What makes a nanobody better against a PqqD family protein: a trial-by-trial walk through single edits

The target is a PqqD family protein from an Acidobacteriota bacterium.

Target sequence: MSAPQPVVESVRPAQNPLAAWREMEGVVVVISPEDSVLHELNPTAGFIWKHATGERSMEQIAQLLALEFDVDFRTALADTHELVKDLVQKNLLHIRSGSPAEVSRG
Starting nanobody sequence: QVQLVESGGGLVQAEGSLRLSCLVSGDLFNYGALGWYRQAPGKQREFVARIFKSGNTYYADSVRGRFTISKDNSKKTLYLQMGSLQPEDTAVYYCRLESLRSYWGQGTQVTVSS

Folding the sequences together gives this model.
């Protein structure tokens, strides 16, 4: 028996604590800590950002998004996944839950 | 899937009023926010107003008190009531559905003459 299986569905995105941010006029503005580039998150992206506290899975965030915006869950989940991937690439979100250590290809 | 069709642009005298409409087709009318942006000749496109599903509204400082954004959920239509128009309000006005996939209308010209 090999190492424990990764918990893909428990991936929990969390805001980079070094990224300063504010909500202004219904949009979220985040400043990258590494290059001070300003990122404006539209209202949908800002909603996902605000709920990415490290305490919620992508599925849980998508459920909140679907309820708030009256959109079907599959669309909300796909959009959440896409935004999180983009913001992780920009070092604005980090992934919690140890998922990167033991990833198996399924 | 989502199409935005604007109408109501035209020529109007200063201090006049104009109402823009934007019909939003498809399933995503309340996904994200709906907004108006404008682009004056030689300038970058700028935010004008935004309305959320909740009904909360936000305005650029330059239009606050003169413009009113609203929507009709049953008609899937976004409105911009523009009052006290000035020549500096001359621009192409764009309707936008502000979700993770932004959707834009093609724009409608508003021209305010002295």

Every statement about binding here comes from a score calculated on a predicted interface, so structures and outcomes alike were computed, not measured.

1. Trial 1 made the edit R50K on the starting design, and it was disfavored by the calculation. The binder's R50 sits in CDR2 (numbering simply runs along each chain) and had only a light contact with the target's V27. With K50 the model no longer settled on a confident pose, so no new contacts can be read. Both side chains are positively charged, so charge alone doesn't account for the drop, and such a thin contact explains little. The starting design remained the template.

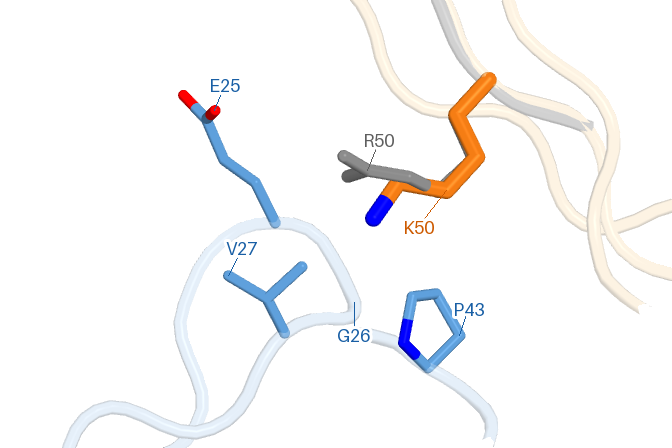
R50K, with the old side chain in gray, the new one in orange and target residues E25, G26, V27 and P43 in blue, the variant laid onto the earlier design's pose. In every panel, a dashed line is a polar contact in that particular model; the description keeps to bonds found in a majority of the models.

2. Trial 2 made the edit G32F, which came out behind in the prediction. G32, in the binder's CDR1, just grazed the target's T44, a helix residue. F32 left the complex without a dependable predicted arrangement. The likeliest reason is size: glycine has no side chain, and a phenylalanine ring needs room that this close spot may not have. The template was unchanged.

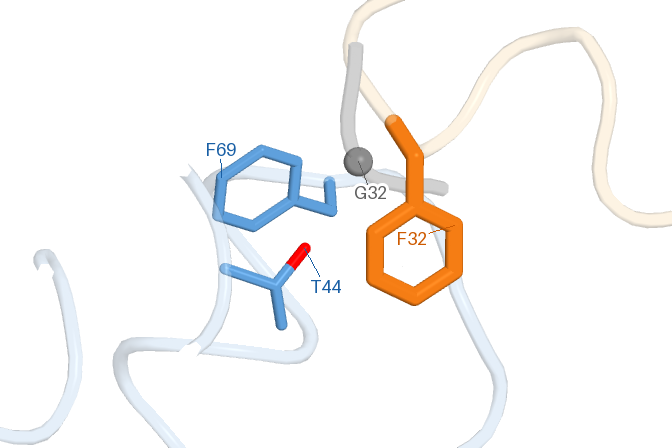
G32F beside target residues T44 and F69, the variant laid onto the earlier design's pose.

3. Trial 3 made the edit Y31K, and it was predicted to diminish binding. In the template, the CDR1 residue Y31 lay against the target's T44, L65, F69, V71, T75 and D79, and hydrogen-bonded to D79. A lysine might have been expected to pair with the acidic D79, but the prediction gave no trustworthy pose in which to see it. Perhaps a long charged chain suited the greasy neighbors L65, F69 and V71 poorly. The starting design stayed in place as the template.

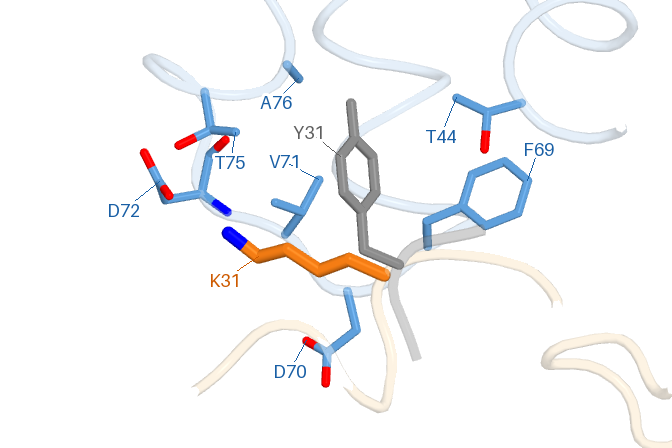
Y31K near target residues T44, F69, D70, V71, D72, T75 and A76, the variant laid onto the earlier design's pose.

4. Trial 4 made the edit N56T, and it was predicted to boost binding. Position 56 is in CDR2 and had no steady contact with the target, either as asparagine or as threonine. The differences appeared elsewhere in the binder: F47 now packed against the target's E25, and R50 and E98 both packed against P43, while L100 lost its contact with T44. The pose seems to have shifted a little, but the contacts don't show how residue 56 caused that. N56T was carried forward in the new template.

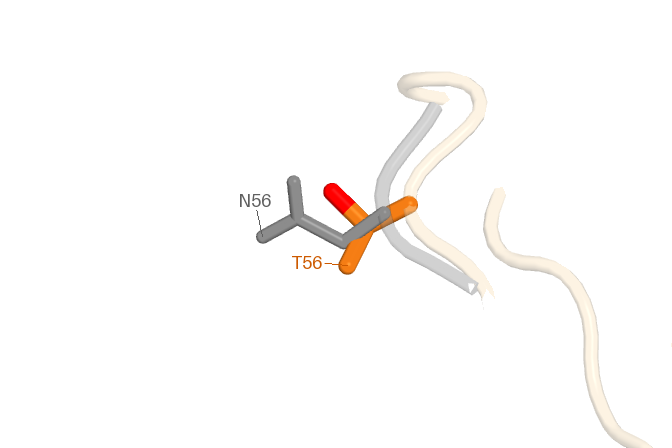
N56T, where no target residue is close enough to be drawn.

5. Trial 5 made the edit R50W, and the calculation strongly disfavored it. In the new template, the side chain of R50 hydrogen-bonded to the backbone of the target's E25 and packed on P43. No confident pose came back with W50. Tryptophan is bulky and uncharged, so it probably couldn't stand in for arginine's polar contact at the E25 loop. The template kept R50.

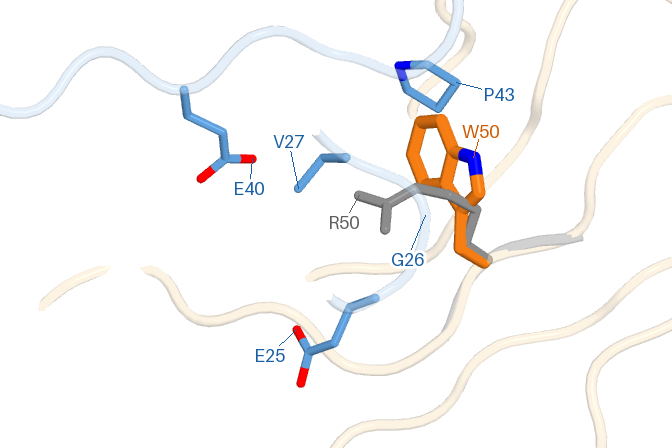
R50W near target residues E25, G26, V27, E40 and P43, the variant laid onto the earlier design's pose.

6. Trial 6 made the edit Y31F, which came out far behind in the prediction. Y31 was touching the target's T44, F69, V71 and D79, with a hydrogen bond to D79. Phenylalanine keeps the ring but drops the hydroxyl, so that bond could not form, and the predicted pose was no longer reliable. A plausible reading is that a large, purely greasy ring was a poor neighbor for the charged D79. The template stood.

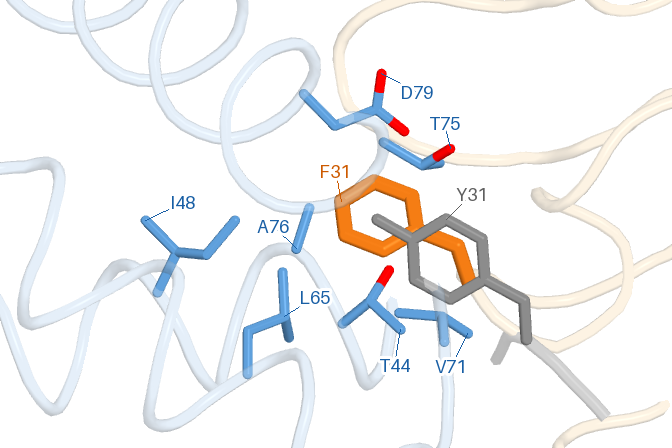
Y31F near target residues T44, I48, L65, V71, T75, A76 and D79.

7. Trial 7 made the edit G32Q, and a large loss in binding was predicted. G32 lightly touched the target's T44 and F69. Glutamine is polar where the phenylalanine of trial 2 was greasy, yet it too left the model unsure how the two proteins fit together. What the two replacements share is bulk, which again suggests that room is short at this point of CDR1. The edit was not kept.

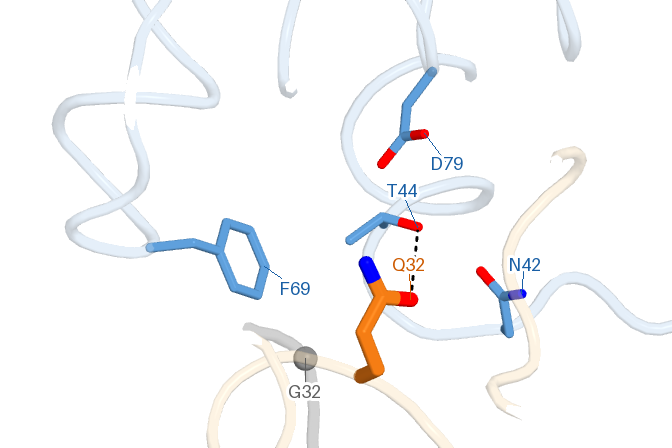
G32Q near target residues N42, T44, F69 and D79.

8. Trial 8 made the edit Y58D, and it was heavily disfavored by the calculation. Y58, in CDR2, packed its ring on the target's E25 and G26, which lie in a loop. D58 yielded no pose worth reading. Aspartate gives up the ring and places a negative charge near the negative E25, so repulsion is a reasonable guess. The template kept its tyrosine.

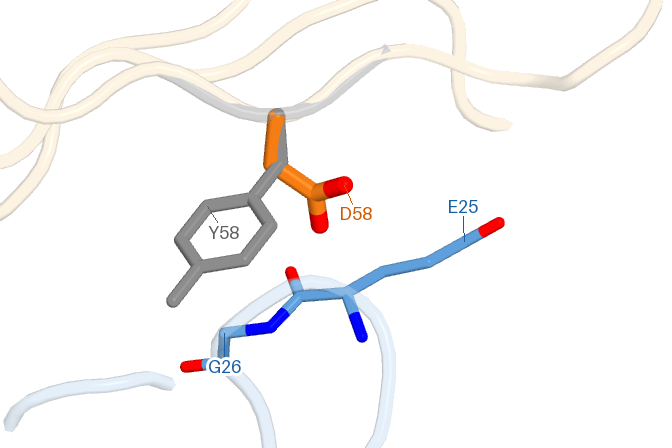
Y58D near target residues E25 and G26, the variant laid onto the earlier design's pose.

9. Trial 9 made the edit Y58G, and this too came out far behind in the prediction. The starting contacts were the same, with Y58 on the target's E25 and G26. Glycine brings no charge to repel E25, but it has no side chain to cover the loop either, and confidence in the pose was lost. The missing ring is the probable cause. The template did not change.

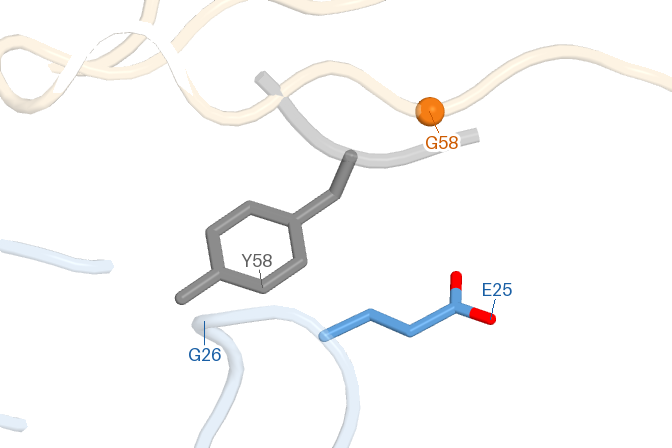
Y58G near target residues E25 and G26.

10. Trial 10 made the edit F52Y, which was predicted to diminish binding greatly. F52 is a CDR2 residue that packed on the target's G26 and P43. Tyrosine is nearly the same shape with one hydroxyl added, but the prediction could not place the complex with confidence. The added polar group may have sat badly where the template had plain greasy packing, though the contacts can't confirm it. F52 stayed.

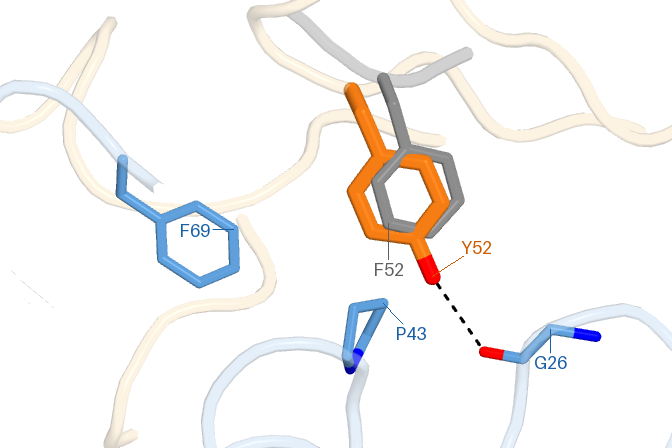
F52Y near target residues G26, P43 and F69.

11. Trial 11 made the edit Y58E, and the calculation disfavored it by a wide margin. Y58 still packed on the target's E25 and G26 in the template. Glutamate is longer than the aspartate of trial 8 but carries the same negative charge, and here also the pose dissolved into uncertainty. Like charges near E25, together with the lost ring, probably account for it. The template was left alone.

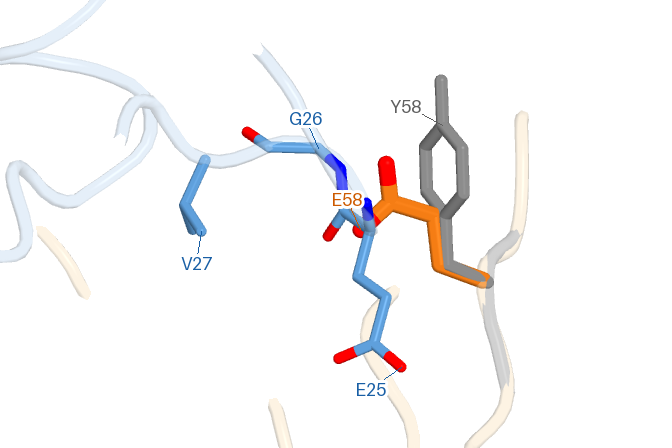
Y58E near target residues E25, G26 and V27, the variant laid onto the earlier design's pose.

12. Trial 12 made the edit Y31G, and it was predicted to boost binding by a large margin. The template's Y31 had packed on the target's T44, F69, V71 and D79 and hydrogen-bonded to D79. G31 gave nearly all of that up, keeping only light touches on T44, F69 and D70. In return, its neighbor N30 packed on D70 and formed a hydrogen bond with it, backbone to backbone. Glycine's small size may have let CDR1 settle closer to D70, which would also fit the poor showing of the bulkier lysine and phenylalanine. Y31G joined N56T in the template.

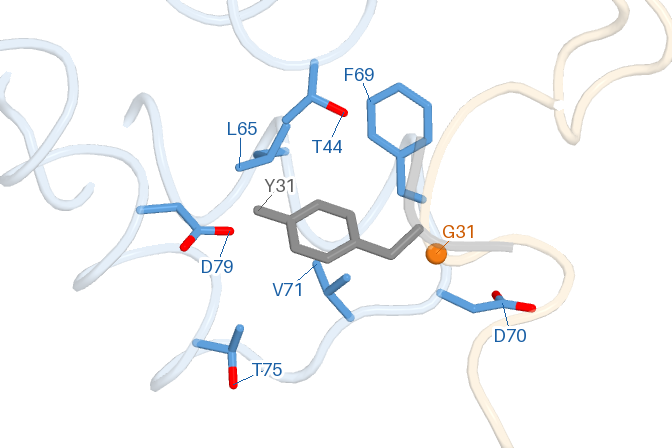
Y31G near target residues T44, L65, F69, D70, V71, T75 and D79.

13. Trial 13 made the edit R50Y, and it came out far behind in the prediction. R50 was still hydrogen-bonding through its side chain to the backbone of the target's E25 and packing on P43. Tyrosine can form hydrogen bonds, but it is a rigid ring without arginine's charge, and no secure pose emerged. Like tryptophan in trial 5, it seems a poor substitute in this spot. The template kept R50.

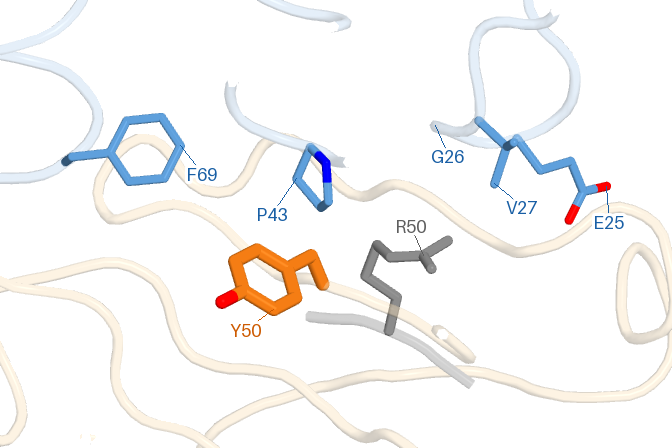
R50Y near target residues E25, G26, V27, P43 and F69.

14. Trial 14 made the edit L28R, and it was favored by the calculation. Residue 28 is in CDR1 and made no steady contact with the target before or after the change. No other contact was seen to change, so the interface offers no explanation for the gain. L28R was carried forward, and the template now held N56T, Y31G and L28R.

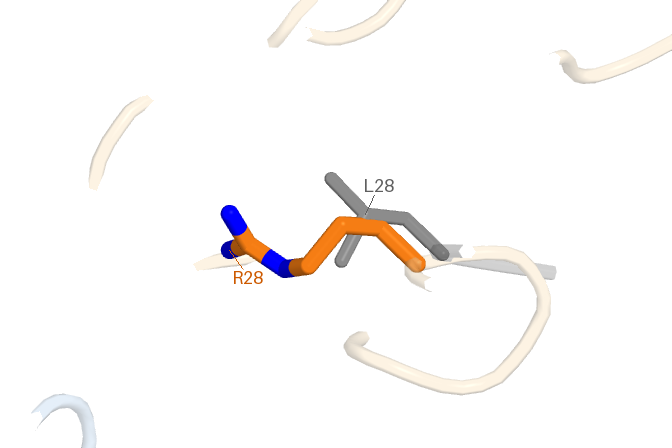
L28R, where no target residue is close enough to be drawn.

15. Trial 15 made the edit E98Q, and a large loss in binding was predicted. E98, in CDR3, packed on the target's P43, and its backbone hydrogen-bonded to T44. Glutamine is almost the same size and has the same backbone, so the main difference is the lost negative charge. The model found no confident pose with Q98. Since no contact showed that charge meeting a partner on the target, the reason stays open. E98 was retained.

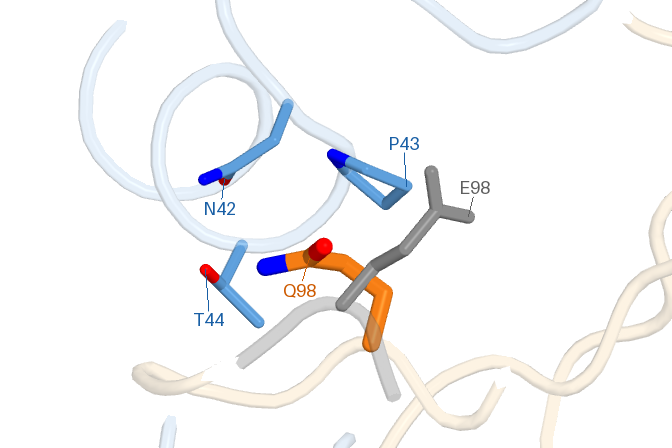
E98Q near target residues N42, P43 and T44.

16. Trial 16 made the edit L100K, which was strongly disfavored by the calculation. L100, in CDR3, packed on the target's A45, D79, E82 and L83, all in helices. This time the pose held: K100 formed salt bridges with D79 and E82, and its backbone hydrogen-bonded to T44. However, the packing on A45 and L83 was gone, R50 no longer packed on P43, and S102 lost its hydrogen bond to N42. The new charge pairs apparently didn't make up for the greasy contact given away. L100 stayed.

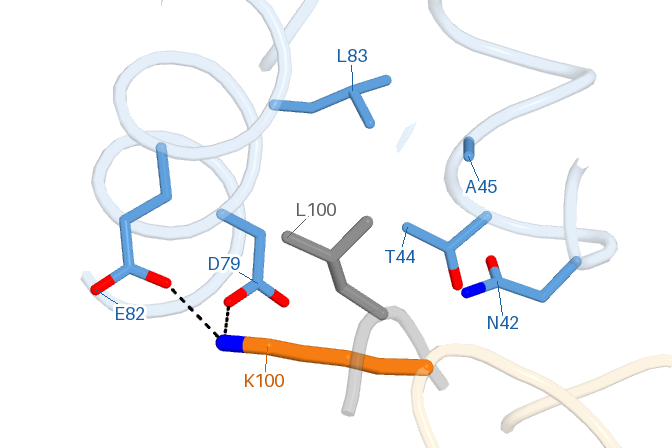
L100K near target residues N42, T44, A45, D79, E82 and L83.

17. Trial 17 made the edit Y58N, and it came out far behind in the prediction. Y58 had packed on the target's E25 and G26, while N58 reached only E25. The binder's F52 also lost its contact with G26, and its D61 ended up close to E25, two negative charges side by side. Asparagine is neutral but small and has no ring, so it probably covered the loop too thinly. The template was unchanged.

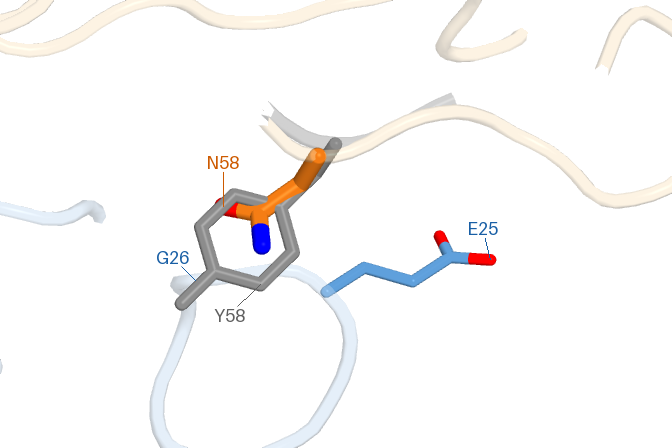
Y58N near target residues E25 and G26.

The best design overall was therefore the template set in trial 14, with N56T, Y31G and L28R, and it was predicted to bind far better than the starting design.

Best design sequence: QVQLVESGGGLVQAEGSLRLSCLVSGDRFNGGALGWYRQAPGKQREFVARIFKSGTTYYADSVRGRFTISKDNSKKTLYLQMGSLQPEDTAVYYCRLESLRSYWGQGTQVTVSS

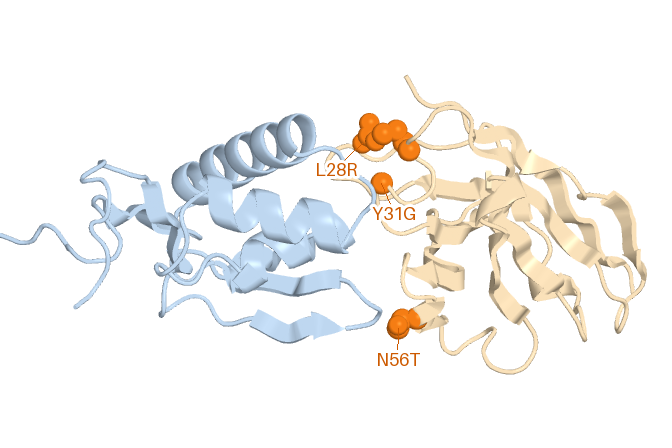
The whole final complex, with the target in pale blue, the binder in pale orange and the side chains that differ from the start as orange spheres.

What does this target want from a binder? At the E25–G26 loop, the predictions favor an aromatic ring at position 58: acidic, small and missing side chains all fell far behind. They favor arginine at 50, where lysine, tryptophan and tyrosine all lost out, and phenylalanine rather than tyrosine at 52, against G26 and P43.

Near T44, F69 and D70, they favor a slim CDR1. Glycine did best at 31, and at 32 it outdid both bulkier side chains tried. The tyrosine's hydrogen bond to D79 proved dispensable in the model once glycine replaced it.

Against the helix residues A45, D79, E82 and L83, a greasy side chain at 100 is favored over lysine, even with acidic partners in reach. Glutamate at 98 is worth keeping, although its contacts don't say why. K53, which in the final model forms a salt bridge with D70, and S99 and S102, which both hydrogen-bond to N42, look useful but were never varied.

Finally, N56T and L28R were predicted to help without touching the target, so positions outside the contact surface deserve trials too, with less certainty about the cause.